Scientist: How does a small binder grip a helical surface that mixes greasy side chains with charged and polar ones? The target is a DUF4760 domain-containing protein.

Target: MDISSALIALLSASFGATFTFWGQRKLLEQRVSLEFQVKQSERLEETRKLELGKLEEKIEEAHVIASELGWEFSLTVLNIDWEANMSLSEYDIKYKALLDKCSRLQVLVDLYVPHLSEDVNKISGNMNMYWGNFRNVLSRTHQGVKPNEMGSVFDSAVKYSRLIPEQAYSLKYELSEFYRTKASRNEC

Starting binder: PTDAQRARAHRRFFDVYIERAKEKGEDPEEVLEVAAEQAAENSDNDEVIAAIRELYEEVLRSL

Backbone model:
């Protein structure tokens, strides 16, 4: 073996080892970077799923409350309560419980779907008008006033008994559309 | 309440419109039909709507 061939072999082996070392180091750095990106993506996806699940829960609760308010302030319930000759104290207790639910609905919408907050405010205002007018119908009924002599308080109560169910239905539609839009974006 | 109870709760409601029609000299059938449609529009199912219309027909026959 001549000295020139041994030197060439030694230099070639050293150069090959250096390239292998730098190549392995660069590959390791890429692998660590890719693993970090995958972990980051997994954490973001987990957070997104938790947030969407929470949103779904809150939208469902808001939708249930809106359905209840639409029913309880409907023309049908107005007439049920009227035909039952509901006492004013019983009616006021019922109304206060429904106000608490409307307040919960307002909280849910203000926090999770704030562009619909005004729609809940309108429902709340119309609930107060319904209560004032129909309470008067009940009061006059207890005093012996005939149904055809109720006048404008009856007409006003009927007006709000149409507005509130329509507004509750519209709110339920908007809540459903908001969730569907959010769920659809997360597929991309 | 049952669907029948929900429908029959509209009796006082119809009585208001019948009496107003008599006072104005209007056709009670026409006024009652409008009132029945209003009541039906507020209903949440077809069985209650049908029962409201049955009440409408009963009230109409009593005129």

Colleague: It has to cover nonpolar surface while giving polar groups partners to replace water. All structures and binding changes here are computed, with none confirmed by measurement. The binder has 63 residues, and below, any higher number belongs to the target and the rest to the binder.

Scientist: The first trial is P1->M/Q38->M/S43->L. P1 grazes I80, Q38 rests against R162, and S43 has no lasting contact. Does this hurt or help?

Colleague: It helps predicted binding greatly and becomes the best design so far. M1 packs against I80, M38 stays on R162, and L43 brushes W71 and T76. Added nonpolar contact may be the reason, but no single mutation can take credit.

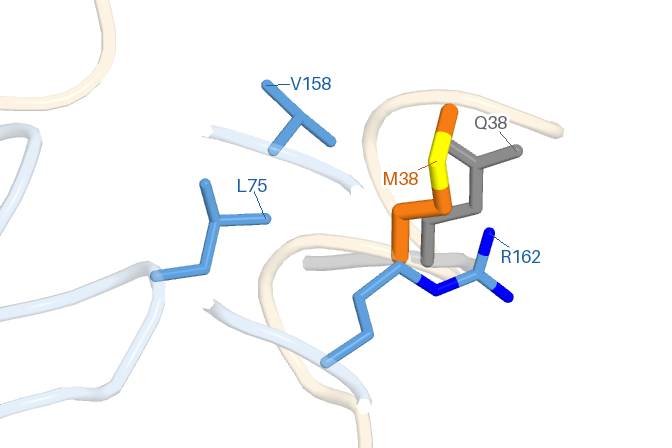
Q38->M beside target L75, V158 and R162, with the old side chain gray, the new one orange and target residues blue. In every panel, a dashed line is a polar contact in that particular model; some don't hold up in repeat predictions, and the text doesn't count them.

Scientist: Is F13->M/Y17->L likely to gain or lose affinity? F13 touches L75, N79, F154 and V158, and Y17 touches F154.

Colleague: It is predicted to lose a great deal. M13 trades V158 for W82, while L17 meets F154 and V158. The aromatic rings probably fill this patch better.

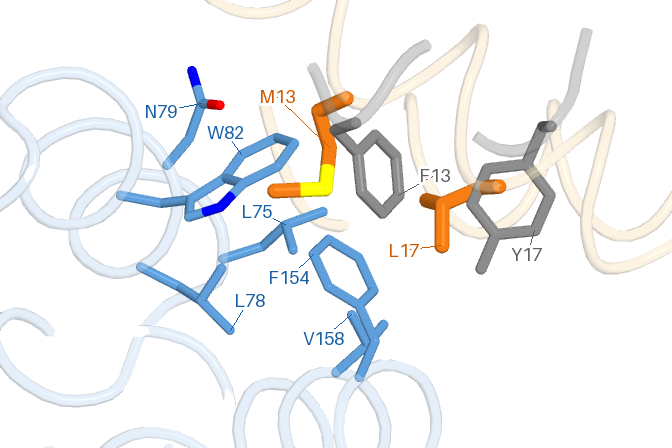
F13->M/Y17->L among target L75, N79, W82, F154 and V158.

Scientist: R12 hydrogen-bonds to N85 and the W82 backbone, forms a salt bridge with E83, and touches P147. Does R12->H gain or lose against the best design so far?

Colleague: It loses heavily in predicted affinity. H12 only leans on W82 and E83, and seems too short to rebuild the polar network.

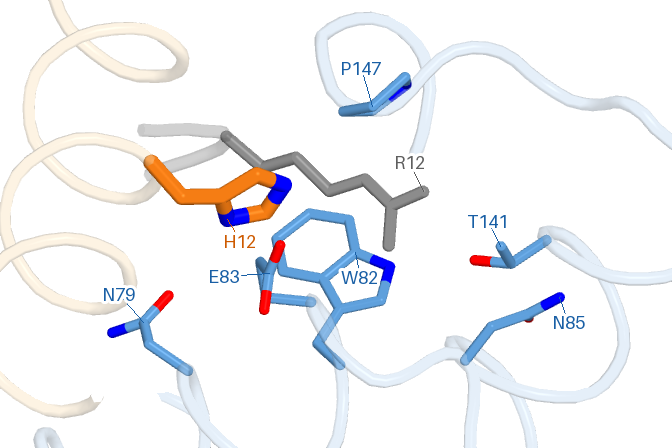
R12->H near target W82, E83, N85 and P147.

Scientist: What happens to binding with R6->K? R6 now only skims I80.

Colleague: It is expected to go up, and K6 is carried forward. Lysine lies against W71 and I80, and E23 gains a hydrogen bond to N148. The slimmer tip may settle more easily while keeping the charge.

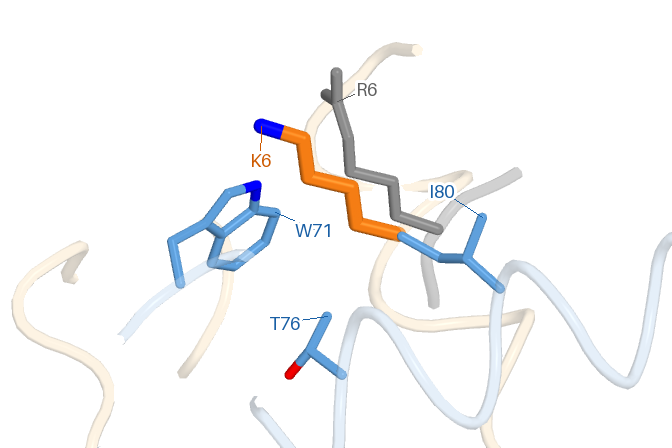
R6->K near target W71, T76 and I80.

Scientist: Does K6->E/R12->F/A39->T undermine that design? K6 touches W71 and I80, R12 holds its network, and A39 grazes L75 and T76.

Colleague: Yes, it severely undermines modelled binding, and the binder shifts. E6 keeps only W71, T39 grazes L75, and F12 packs without polar bonds. Removing two positive charges near acidic E83 may contribute.

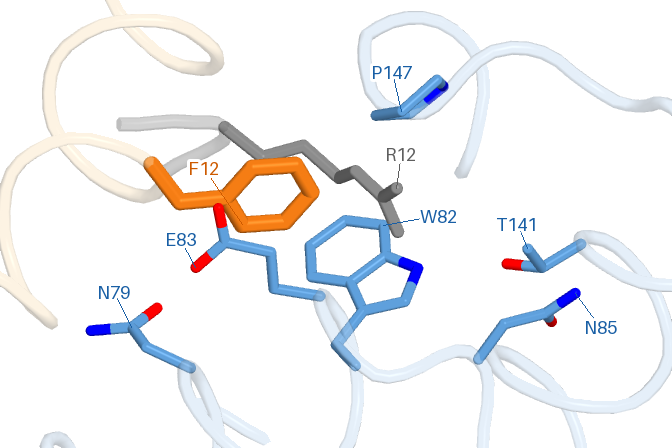
R12->F near target W82, E83, N85 and P147.

Scientist: H10 sits against T76 and N79, and M38 against R162. Does H10->S/M38->Q hurt or help?

Colleague: It hurts predicted binding badly. The binder has no reliable placement, so contacts cannot explain the loss.

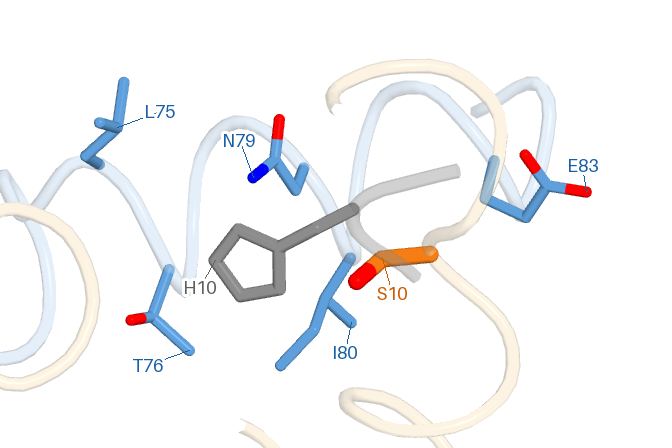
H10->S near target L75, T76 and N79.

Scientist: Is A9->S/Y17->F/E23->L likely to gain affinity or lose it? A9 touches N79 and I80, Y17 touches F154, and E23 bonds to N148.

Colleague: A large loss is predicted. F17 keeps F154, but S9 only brushes its neighbours, L23 loses N148, and R12's salt bridge goes. Several small disruptions may add up.

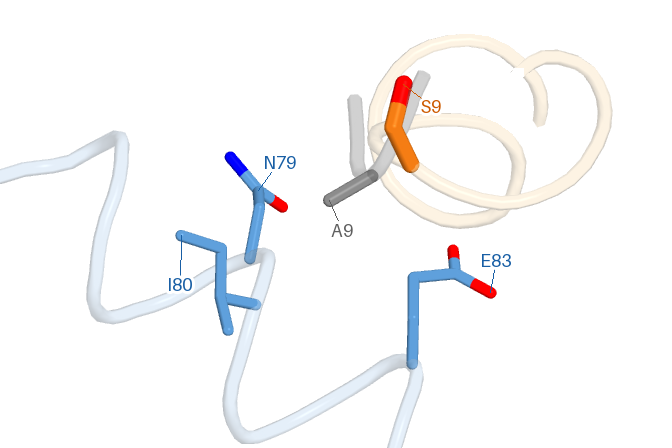
A9->S near target N79, I80 and E83.

Scientist: How does A9->G/Y17->L/M38->F compare with the best design so far? A9 meets N79 and I80, Y17 meets F154, and M38 meets R162.

Colleague: Its computed affinity is far lower, with no dependable pose to inspect. Glycine could weaken the helix and phenylalanine could crowd the interface, but both are conjecture.

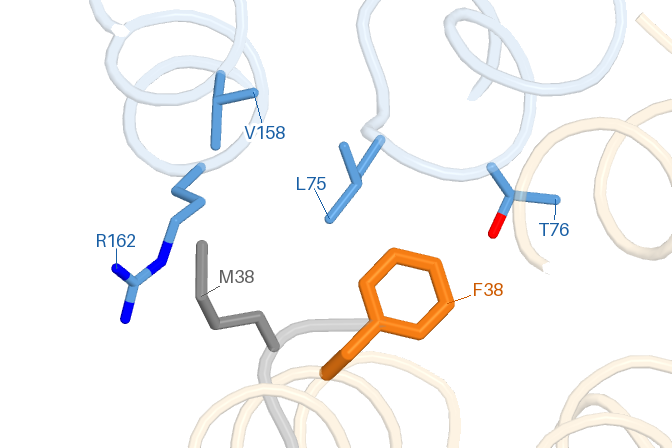
M38->F, laid onto the earlier design's pose, near target L75, V158 and R162.

Scientist: What happens with K24->N/M38->L? K24 has no regular partner, and M38 lies along R162.

Colleague: Predicted binding drops sharply. N24 stays free and L38 still touches R162, yet A9 loses N79, F13 loses V158, and R12 loses its salt bridge. Branched leucine may seat the binder differently, though position 24 could also matter.

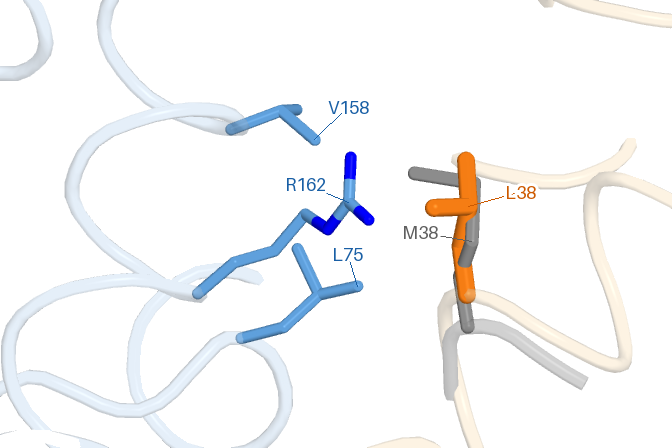
M38->L near target L75, V158 and R162.

Scientist: Does R12->W undermine the design, given R12's bonds to W82, E83 and N85?

Colleague: Yes, predicted binding suffers greatly. W12 covers W82, E83 and P147 but makes none of those bonds. Together with histidine, this suggests that packing cannot replace arginine's charge and hydrogen-bond donors.

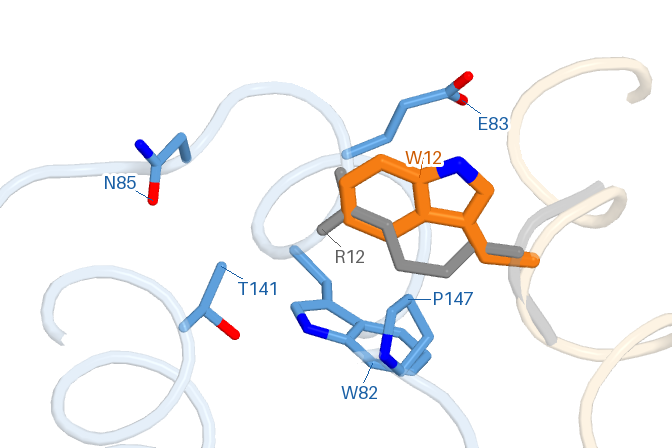
R12->W near target W82, E83, N85 and P147.

Scientist: A39 lightly touches L75 and T76, and loop residue N42 rests on P165. Does A39->W/N42->E help or hurt?

Colleague: It hurts modelled binding severely. W39 presses on L75, while E42 only skims S74, L75 and S161. A9, F13 and V16 each lose contact with a neighbour, so the added bulk may prop the first helix away.

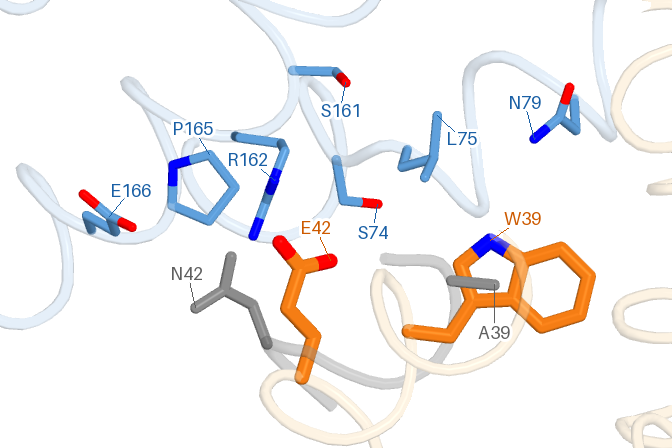
A39->W/N42->E near target S74, L75, S161 and P165.

Scientist: R20 forms a salt bridge with D155. Is R20->W likely to gain or lose affinity?

Colleague: It is expected to lose a lot, and no trustworthy pose emerges. Tryptophan cannot form that salt bridge, which plausibly anchors this end of the helix.

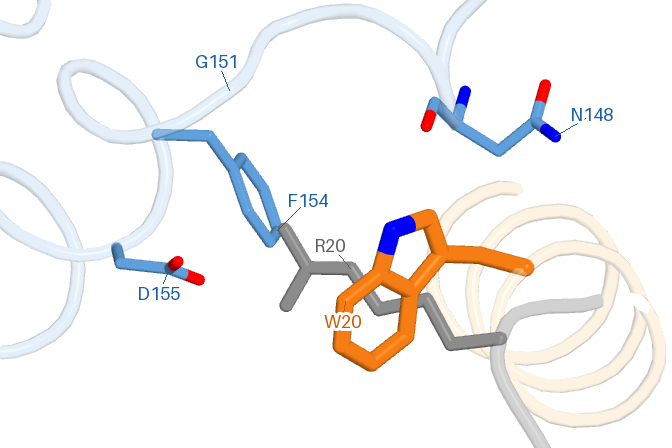
R20->W, laid onto the earlier design's pose, near target N148, F154 and D155.

Scientist: M1 touches I80, and A9 touches N79 and I80. Does M1->W/A9->E gain or lose against the best design so far?

Colleague: It loses substantially in predicted affinity. W1 finds no stable contact, E9 sits against the similarly charged E83, and R12's salt bridge disappears. Repulsion is a likely contributor.

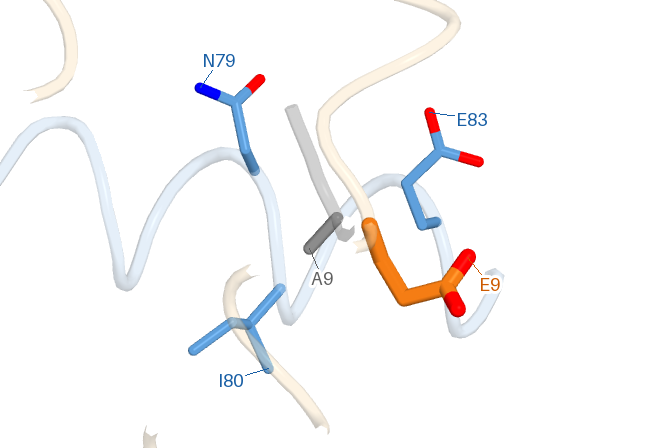
A9->E near target N79, I80 and E83.

Scientist: What happens with H10->S/R20->V/E41->Q? H10 touches T76 and N79, while R20 and E41 form salt bridges with D155 and R162, respectively.

Colleague: Computed binding falls steeply, and the placement is too uncertain to read. Removing both charge pairs could explain it, but H10 changes too.

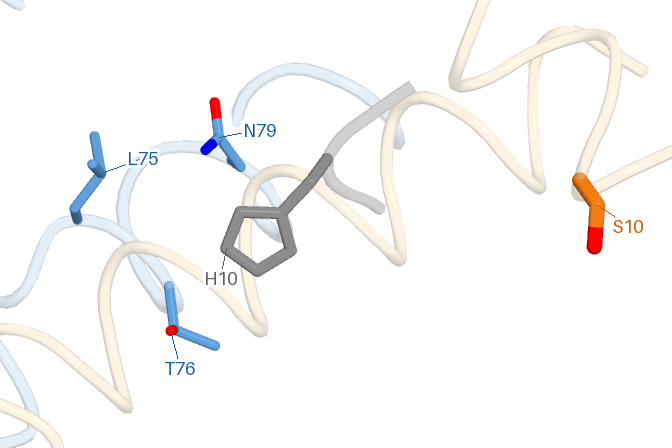
H10->S, laid onto the earlier design's pose, near target L75, T76 and N79.

Scientist: M1 touches I80, and V48, in the third helix, has no lasting contact. Does M1->I/V48->L undermine the design?

Colleague: No, it builds on it, with better predicted binding, and both mutations stay. I1 leaves I80, L48 reaches W71, and H10 now touches L75 and hydrogen-bonds to N79. Leucine's extra reach may help, though it is not tested alone.

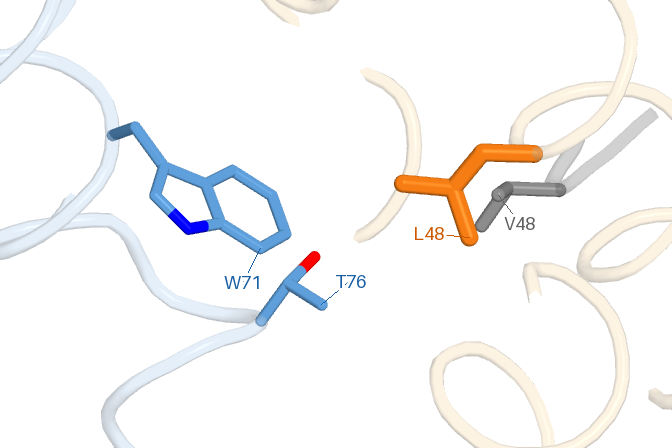
V48->L near target W71 and T76.

Scientist: Does K6->R/N42->A hurt or help? K6 lies on W71 and I80, and N42 on P165 and E166.

Colleague: It hurts predicted binding greatly. R6 makes no steady contact, A42 moves to L75, and H10 loses its bond to T76. That fits the earlier preference for lysine, although alanine may share the blame.

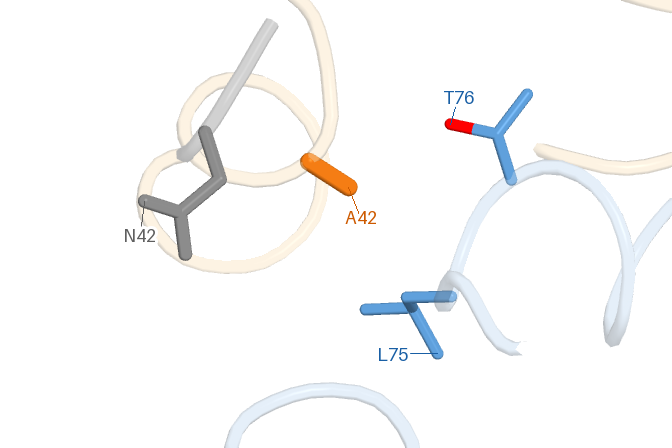
N42->A, with the old binder laid onto the new pose, near target L75 and T76.

Scientist: R12 bonds to W82, E83 and N85, and E41 pairs with R162. Is R12->A/E41->P likely to gain or lose affinity?

Colleague: The prediction is a large loss. A12 keeps only packing against W82, P41 has no steady partner, and N42 leaves P165 and E166. New hydrogen bonds to N148 apparently cannot offset the missing salt bridges.

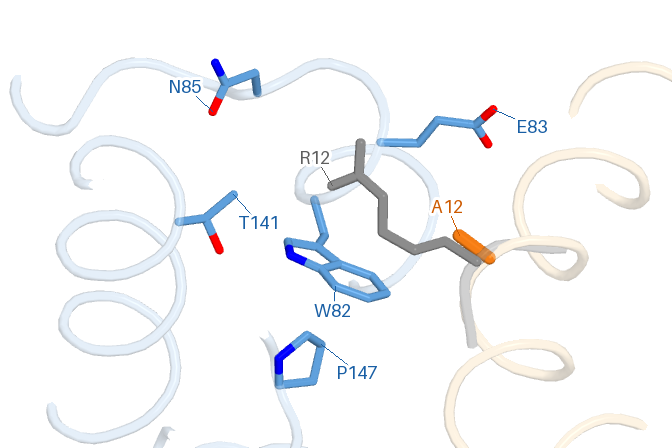
R12->A near target W82, E83, N85 and P147.

Scientist: Which design is best overall?

Colleague: The one carrying P1->I/R6->K/Q38->M/S43->L/V48->L relative to the start. It is predicted to bind far better, with a confidently modelled interface.

Final binder: ITDAQKARAHRRFFDVYIERAKEKGEDPEEVLEVAAEMAAENLDNDELIAAIRELYEEVLRSL

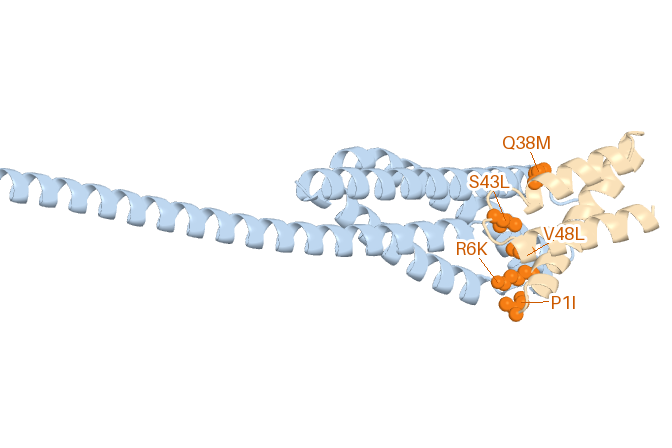
The final complex, with the target pale blue, the binder pale orange and side chains that differ from the start as orange spheres.

Scientist: So what does this target want from a binder?

Colleague: The predictions favor a first helix that lays F13, V16 and Y17 over the patch around F154, with small A9 against N79 and I80 and H10 bonding to T76 and N79. Single mutations give the clearest support for arginine at 12 facing W82, E83 and N85, arginine at 20 facing D155, and lysine at 6 across W71 and I80. With less certainty, the predictions favor flexible M38 and acidic E41 at R162, N42 by P165, and nonpolar L48 on W71. They disfavor swapping either anchoring arginine for a ring and, judging from combined mutations, an acid beside E83, aliphatic replacements at 13 and 17, or extra bulk at 39.